Design review of an antibody Fv against phosphocarrier protein HPr

The site on phosphocarrier protein HPr posed a problem of mixed chemistry. One helix exposed isoleucine, leucine and methionine beside a glycine with accessible backbone, while a neighbouring stretch presented histidine, arginine and glutamine. A binder had to cover the greasy surface without burying polar groups that lacked partners.

Target sequence: MATRNLVINDPVGIHARPAAMFAQAVTASGQTVTIAKEGGNAVPAGSILSIMGLGIKQGDTVVINVEGDNAEAVADNLANILVNAE

Starting Fv: VH: EVQLVESGGVVVQPGGSLRLSCAASGFNIRDSLISWVRQAPGKGLEWVSLIIVDAGTTYYADSVKGRFTISRDNSKNSLYLQMSSLRAEDTALYYCASTSEDDELLATLAMDVWGKGTTVTVSS VL: DIQMTQSPSSLSASVGDRVTITCQASQVIYNYLNWYQQKPGKAPKLLIYDATKLHTGVPSRFSGSGSGTDFTFTISSLQPEDIATYYCQQSNLYTWTFGPGTKVDIK

Co-folded model of the target and the binder:
């Protein structure tokens, strides 16, 4: 299991396109992935609507959890998608 | 076959309140993003509000913040727009609209399912 | 809020003509731009999403181009059934904005 905490710096939080890119990468990884707003409940990260439903704003911290054989590499890739989305 | 049907539009006085309904069939609104869009007589389209239904996350246009509240009843597969402090400029045909299905449309927040609308008239 | 403008506000053209409508955003919206058709007395219909992608079932004479702030919608050969008002819509934020619309008629 791999965990990544990252602060969202985009002025608009997580847009629909970054959410879609993230969900597609989760699905492509074949791994079990959740995403949460820090201190909040985790949601399935393969769902665009679940990610957008978190209501992430600029300055919020998100928590990514990956389970599976390739969890560390998948977690790095997923974190980079959100960092590079702006 | 997916459908959205709006109802509840009537004539109401300024300062009054009104609740519009949007009933969905052919899909579960819980798995949807649904929006209210209005069109004043002879005018263009204006976005009013949206909800990411399962999470309950809502957004509102500045023109309606504090006056309109979007809510849902999953057991009736329906969405509601509660309007208060109505003004003449709220007079419009009110549509509910949704993204019916796939991740590509969701990624662009494009609305491919529309109801026929319900008319609200705010008249002194 | 992101303001959207459209040009022209209206036009008349002959069957078979190429029709071009432009849409401009007050700030960068990347490709978060959709185009809708609204016929008189009807609900809007999605034609183009993500600035350039044709929605299922939409005739290939419709196309979109552009990115950033400047977008173009084209009907390559105007047909009688294309009489409608066309709207662009930005979705860069969850707080969406429509353009004022372009009315297209046949002369």
């Amino acid at each position: 299991m791999a965990t990544r905490n990252l602060v969202i710096n985009d002025p608009v939080g997580i847009h629909a396109r970054p959410a879609a890119m993230f969900a597609q990468a989760v699905t492509a990884s074949g791994q079990t992935v959740t995403i949460a707003k820090e201190g909040g409940n985790a949601v399935p990260a393969g769902s665009i609507l679940s990610i957008m439903g978190l209501g992430i704003k600029q300055g919020d911290t998100v928590v990514i959890n990956v389970e599976g054989d390739n969890a560390e590499a998948v977690a790095d890739n997923l974190a980079n998608i959100l960092v590079n989305a702006e | 076959e997916v459908q959205l049907v709006e109802s509840g539009g009537v004539v109401v006085q300024p300062g009054g309140s009104l609740r519009l309904s949007c009933a969905a069939s052919g899909f579960n609104i819980r798995d949807s993003l649904i929006s209210w869009v209005r069109q004043a007589p002879g005018k263009g389209l204006e976005w009013v509000s949206l909800i990411i239904v399962d999470a309950g996350t809502t957004y509102y246009a500045d023109s309606v913040k504090g006056r309109f509240t979007i809510s849902r009843d999953n057991s009736k597969n329906s969405l509601y727009l509660q309007m208060s402090s109505l003004r003449a400029e709220d007079t419009a045909l009110y549509y509910c609209a949704s993204t019916s299905e796939d991740d590509e449309l969701l990624a662009t927040l494009a609305m491919d399912v529309w109801g026929k609308g319900t008319t609200v008239t705010v008249s002194s | 809020d992101i303001q959207m403008t459209q040009s022209p506000s209206s036009l008349s053209a002959s069957v078979g003509d190429r029709v071009t409508i432009t849409c401009q955003a007050s700030q960068v919206i990347y490709n978060y731009l959709n185009w809708y058709q609204q016929k008189p007395g009807k609900a809007p219909k999605l034609l183009i999403y993500d600035a350039t992608k044709l929605h299922t079932g939409v005739p290939s004479r419709f196309s979109g181009s552009g990115s950033g702030t400047d977008f173009t919608f084209t009907i390559s050969s105007l047909q009688p059934e294309d009489i409608a008002t066309y709207y662009c819509q930005q979705s860069n934020l969850y707080t969406w904005t429509f353009g004022p619309g372009t009315k297209v008629d046949i002369k």

All complexes described here were computer models, and the binding outcomes were predicted from them rather than measured. Numbering is sequential along each chain.

At the start, the heavy-chain loops covered target I48, L49, M52 and G53, while the light-chain loops mainly met target I14, H15 and R17. Each round altered the working design, meaning the best so far, and was judged against it.

Round 1 paired heavy-chain S32F and D103G. The serine had grazed target L49, and the aspartate had rested against target I48. Predicted binding was reduced, and the pair was dropped. Phenylalanine still only grazed L49, glycine hardly reached I48, and heavy-chain L109 lost contact with target M52. Thinner packing was a plausible cause, though neither substitution was tested alone.

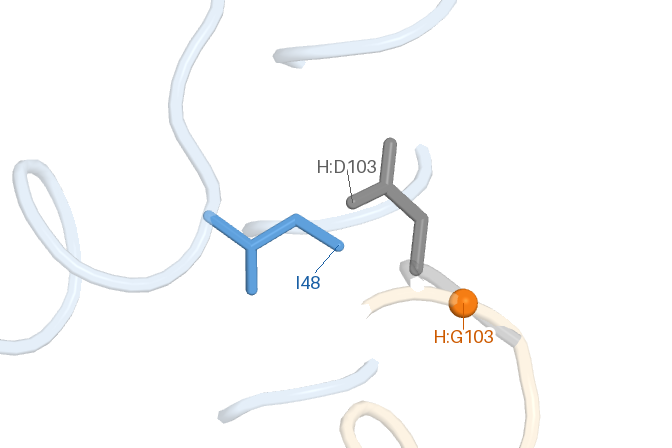
Heavy-chain D103G beside target I48, with the old side chain gray, the new one orange and target residues blue. Here and below, any dashes link polar atoms that lie close in one sampled model; the description keeps to bonds found in a majority of the models.

Round 2 made heavy-chain D103E, lengthening the acid that lay against target I48. Predicted binding was essentially unchanged, so the starting design stayed. Glutamate kept the I48 contact and hydrogen-bonded to target Q24. Such a bond may earn little when it merely replaces bonds to water.

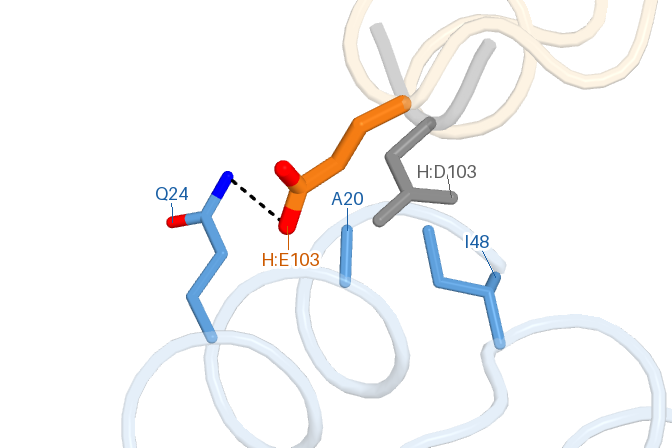
Heavy-chain D103E with target A20, Q24 and I48.

Round 3 tried light-chain Y94T. The tyrosine had hydrogen-bonded to the backbone of target I14 and leaned on target M52. The variant was expected to be a weaker binder and was set aside. Threonine made no lasting target contact, probably because it was too short to stand in for either the ring or its distant hydroxyl.

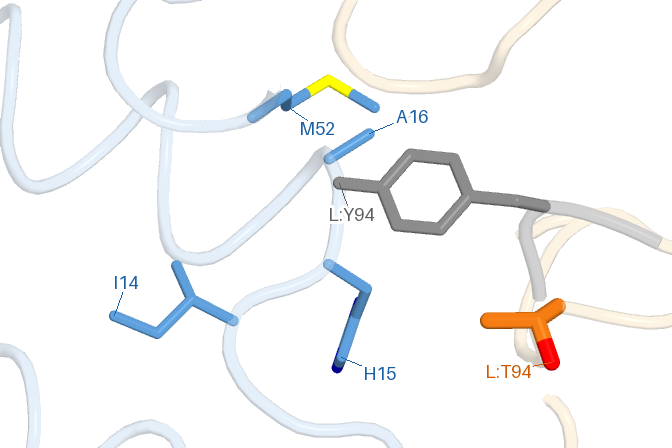
Light-chain Y94T with target I14, H15, A16 and M52.

Round 4 introduced heavy-chain L106W, where leucine had nestled against target I48 and L49. Predicted binding was sharply reduced, and leucine stayed. The complex could not be modelled reliably, leaving no contacts to interpret. The bulky indole may have fitted this patch poorly.

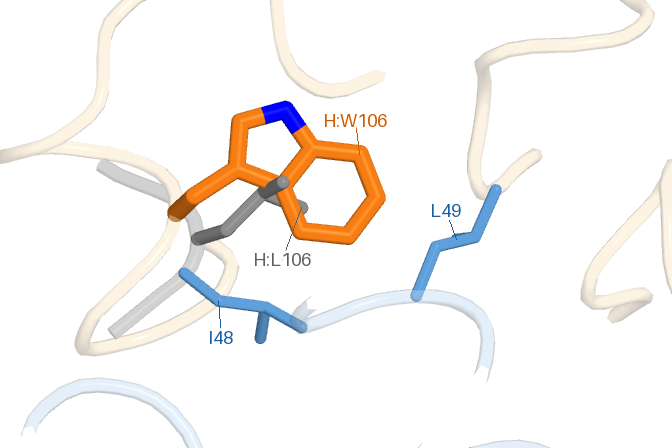
Heavy-chain L106W with target I48 and L49.

Round 5 combined heavy-chain L33P, I52A and L109M with light-chain N92K. On the target, the first leucine had touched L49, the isoleucine L49, M52 and G53, and the second leucine A16 and M52; the asparagine's backbone had bonded to H15. This variant was expected to be a much weaker binder and was discarded. No dependable binding arrangement emerged. Alanine may have removed useful packing, or proline distorted its loop, but the effects could not be separated.

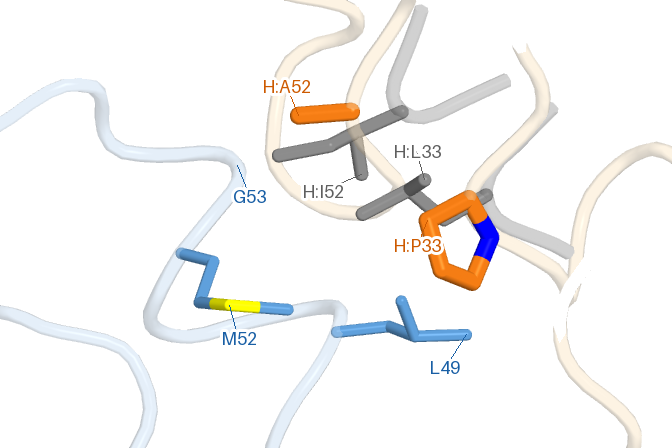
Heavy-chain I52A and L33P, overlaid on the earlier design's pose, with target L49, M52 and G53.

Round 6 made light-chain Y32E and Y94M. The first tyrosine had lain against target H15 and R17 and bonded to the R17 backbone, while the second had engaged target I14 and M52. Predicted binding was reduced, and neither substitution was kept. Glutamate hydrogen-bonded to H15 and still touched R17, and methionine retained M52, but both bonds to target backbone disappeared. As in round 3, losing the I14 bond may have contributed.

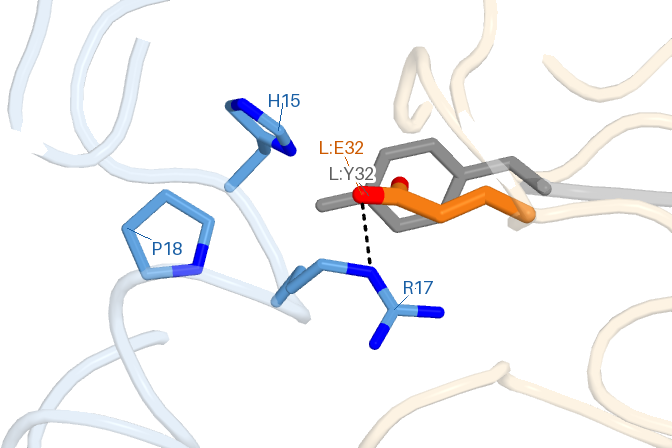
Light-chain Y32E with target H15, R17 and P18.

Round 7 joined heavy-chain E101D, at a position without stable target contact, to light-chain N92E, where the backbone had bonded to target H15. Predicted binding was improved, and this became the working design. The aspartate still made no lasting contact, and the glutamate preserved the backbone bond. Light-chain Y94 gained packing against H15, while light-chain D50 lost its salt bridge to target R17. These contacts did not clearly explain the gain.

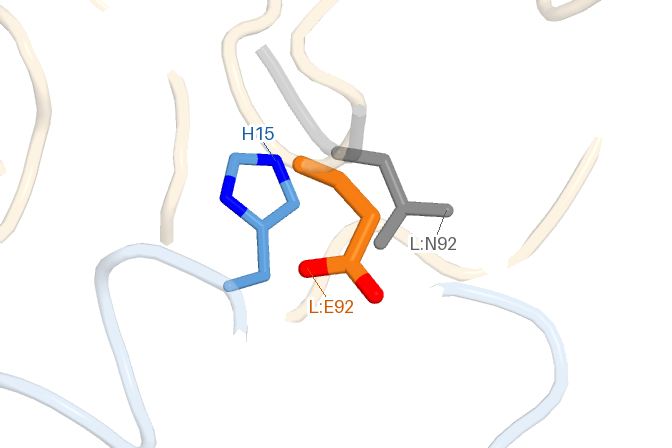
Light-chain N92E beside target H15.

Round 8 tested heavy-chain T57I. The threonine had sat against target G53 and hydrogen-bonded to its backbone. Predicted binding was greatly reduced, so threonine stayed. Isoleucine touched target G53 and G55 but had no hydroxyl to offer. The added nonpolar contact apparently could not pay for depriving a backbone group of its partner.

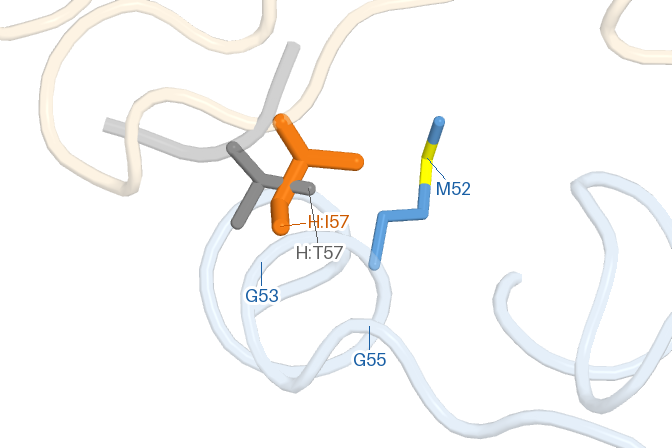
Heavy-chain T57I with target M52, G53 and G55.

Round 9 made light-chain Y32S, replacing a ring that by then rested only on target R17. The variant was expected to be a stronger binder and became the working design. Serine hydrogen-bonded to R17, and the salt bridge from light-chain D50 returned. A small, neutral hydroxyl side chain probably gave the arginine room to reach both partners.

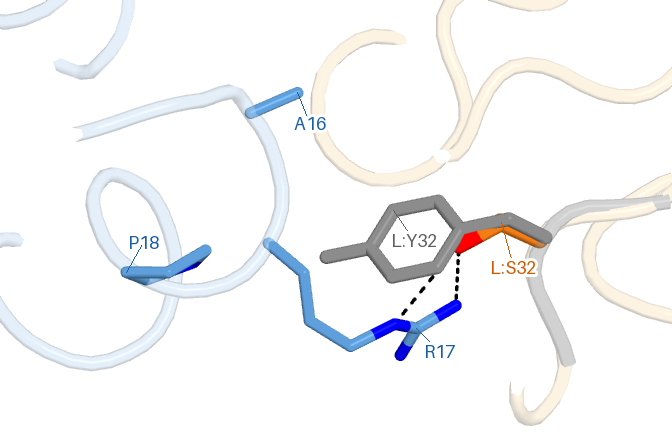
Light-chain Y32S with target A16, R17 and P18.

Round 10 brought together heavy-chain T57V, D103Y and L109W and light-chain D50E. In that order, the old residues had bonded to target G53, touched target I48, covered target A16 and M52, and paired with target R17. Predicted binding was severely reduced, and the set was rejected. The binder shifted on the target. Tyrosine added contacts with target A23 and Q24, and tryptophan retained A16 and M52, but valine lacked the G53 hydrogen bond, and neither light-chain E50 nor S32 bonded to R17. The polar losses likely outweighed the extra packing.

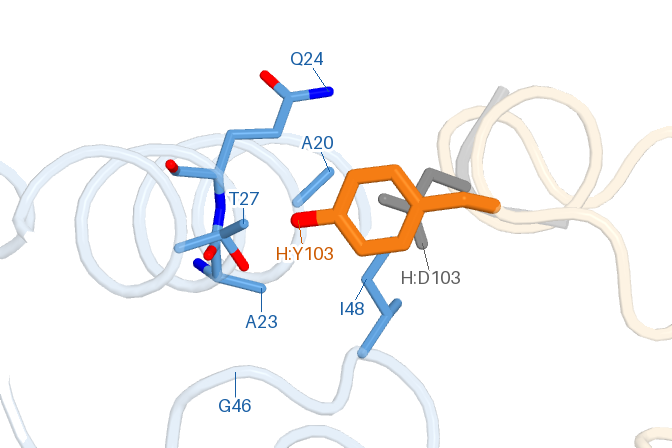
Heavy-chain D103Y with target residues including A23, Q24 and I48.

Round 11 examined heavy-chain L109V, shortening the leucine that covered target A16 and M52. A weaker binder was expected, and leucine was retained. Valine only brushed those residues, suggesting that reach mattered here. A new contact between heavy-chain L33 and target M52 evidently did not compensate.

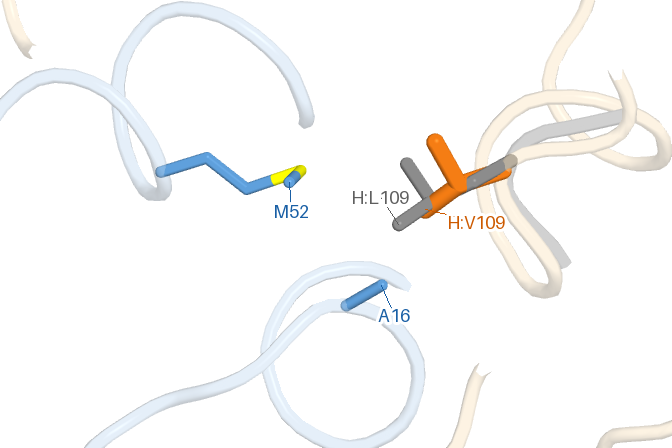
Heavy-chain L109V with target A16 and M52.

Round 12 combined heavy-chain D31N and D103E with light-chain N31S and S91G. Heavy-chain D31 had skimmed target L49 and D103 had met target I48; light-chain N31 had skimmed target R17, while S91 had no stable contact. Predicted binding was improved, and all four entered the working design. Light-chain S31 hydrogen-bonded to R17, and heavy-chain E103 lay against target Q24 and I48. The other two gained no contacts, and light-chain E92 lost packing against target H15. Since D103E alone had been neutral earlier, the new arginine bond was a reasonable but unproven explanation.

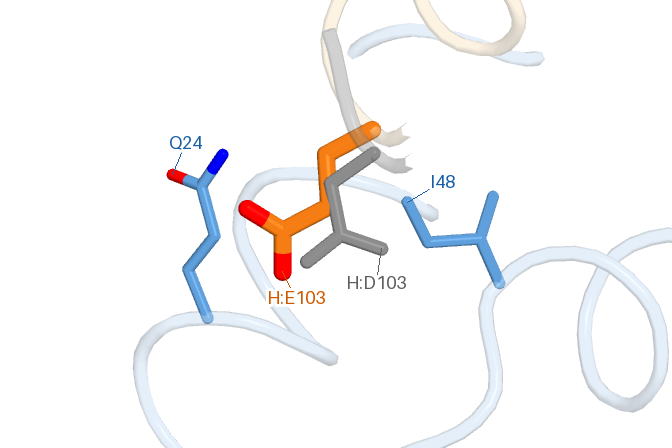
Heavy-chain D103E with target Q24 and I48.

Round 13 made heavy-chain S32Y, E103I and L106W with light-chain E92N. On the target, the old heavy-chain residues had respectively grazed L49, touched Q24 and I48, and covered I48 and L49; the light-chain glutamate had bonded to H15 through both backbone and side chain. The variant was expected to be a far weaker binder and was abandoned. Tyrosine remained peripheral, isoleucine added target A20, and tryptophan kept leucine's partners. Asparagine retained only the backbone bond, and heavy-chain D101 lost a contact it had acquired with L49. Round 4 made tryptophan the leading suspect, although here it did find a place on the patch.

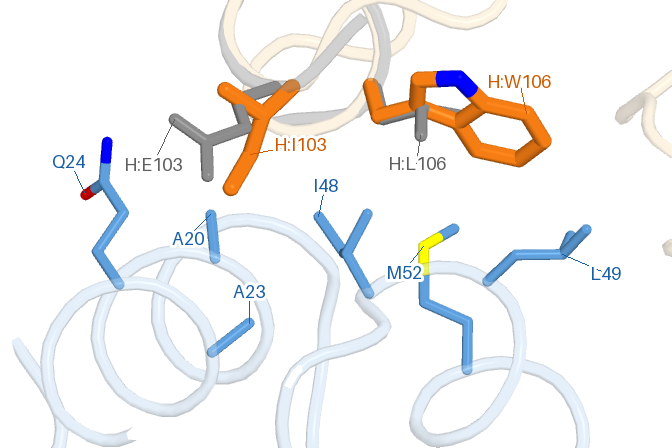
Heavy-chain E103I and L106W with target A20, A23, Q24, I48, L49 and M52.

Round 14 tried heavy-chain E103L, removing the charge beside target Q24 and I48. Predicted binding was about the same, and glutamate stayed. Leucine touched target A20 and Q24 but gave up I48. Together with round 2, this suggested a tolerant position where charge was not essential.

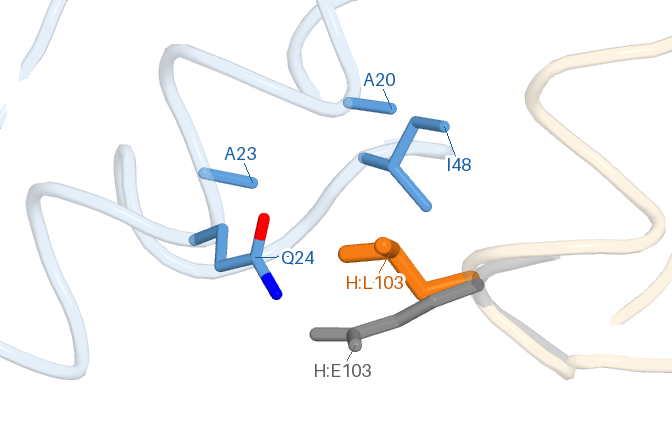
Heavy-chain E103L with target A20, A23, Q24 and I48.

Round 15 introduced heavy-chain L106S at the leucine covering target I48 and L49. Predicted binding was reduced, and the working design stood. Serine made only glancing contact with target A16, L49 and M52. Heavy-chain L33 replaced D101 against L49, and light-chain Y30 and E92 gained packing against target R17 and H15 respectively, but light-chain S31 and S32 lost their R17 bonds. Removing the hydrophobic anchor seemed to unsettle the polar side too.

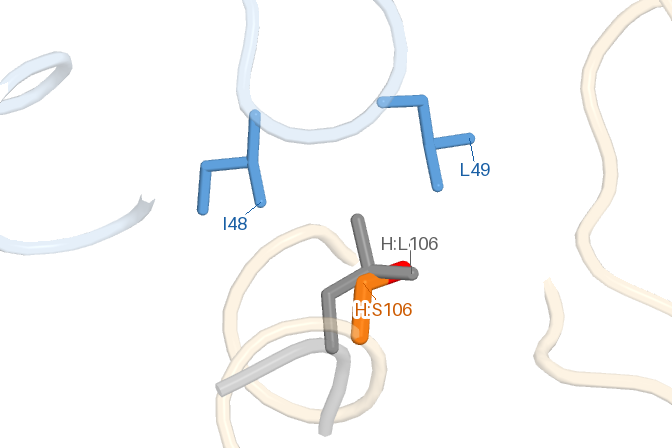
Heavy-chain L106S with target I48 and L49.

The best design overall came from round 12 and was expected to be a much stronger binder than the start, with a confidently modelled interface. It carried heavy-chain D31N, E101D and D103E and light-chain N31S, Y32S, S91G and N92E.

Final Fv: VH: EVQLVESGGVVVQPGGSLRLSCAASGFNIRNSLISWVRQAPGKGLEWVSLIIVDAGTTYYADSVKGRFTISRDNSKNSLYLQMSSLRAEDTALYYCASTSDDEELLATLAMDVWGKGTTVTVSS VL: DIQMTQSPSSLSASVGDRVTITCQASQVIYSSLNWYQQKPGKAPKLLIYDATKLHTGVPSRFSGSGSGTDFTFTISSLQPEDIATYYCQQGELYTWTFGPGTKVDIK

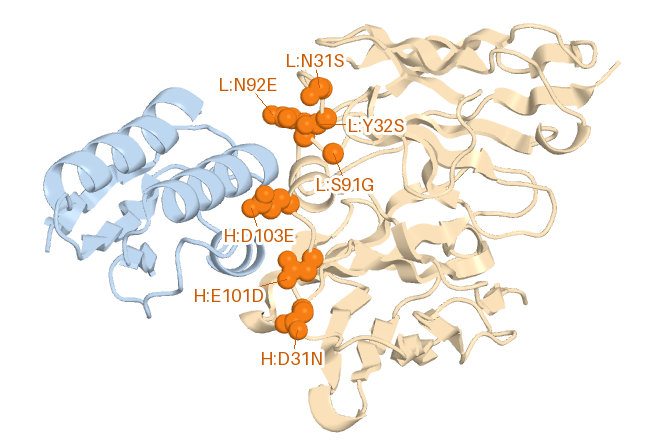
The whole final complex, with the target pale blue, the binder pale orange and side chains that differ from the start as orange spheres.

On the hydrophobic side, the predictions favored medium-sized aliphatic residues: heavy-chain L106 over target I48 and L49, and heavy-chain L109 against target A16. Heavy-chain I52 spanned target L49, M52 and G53, though it was never varied alone. They also favored hydroxyls able to reach target backbone, from heavy-chain T57 to G53 and from light-chain Y94 to I14. Around target R17, the preferred arrangement was short polar side chains, light-chain S31, S32 and D50, with light-chain E92 bonding to nearby target H15. Heavy-chain position 103 accepted aspartate, glutamate or leucine. The predictions argued against tryptophan or serine at heavy-chain 106, shortening heavy-chain L109 or light-chain Y94, and trading the G53 hydrogen bond for more nonpolar surface.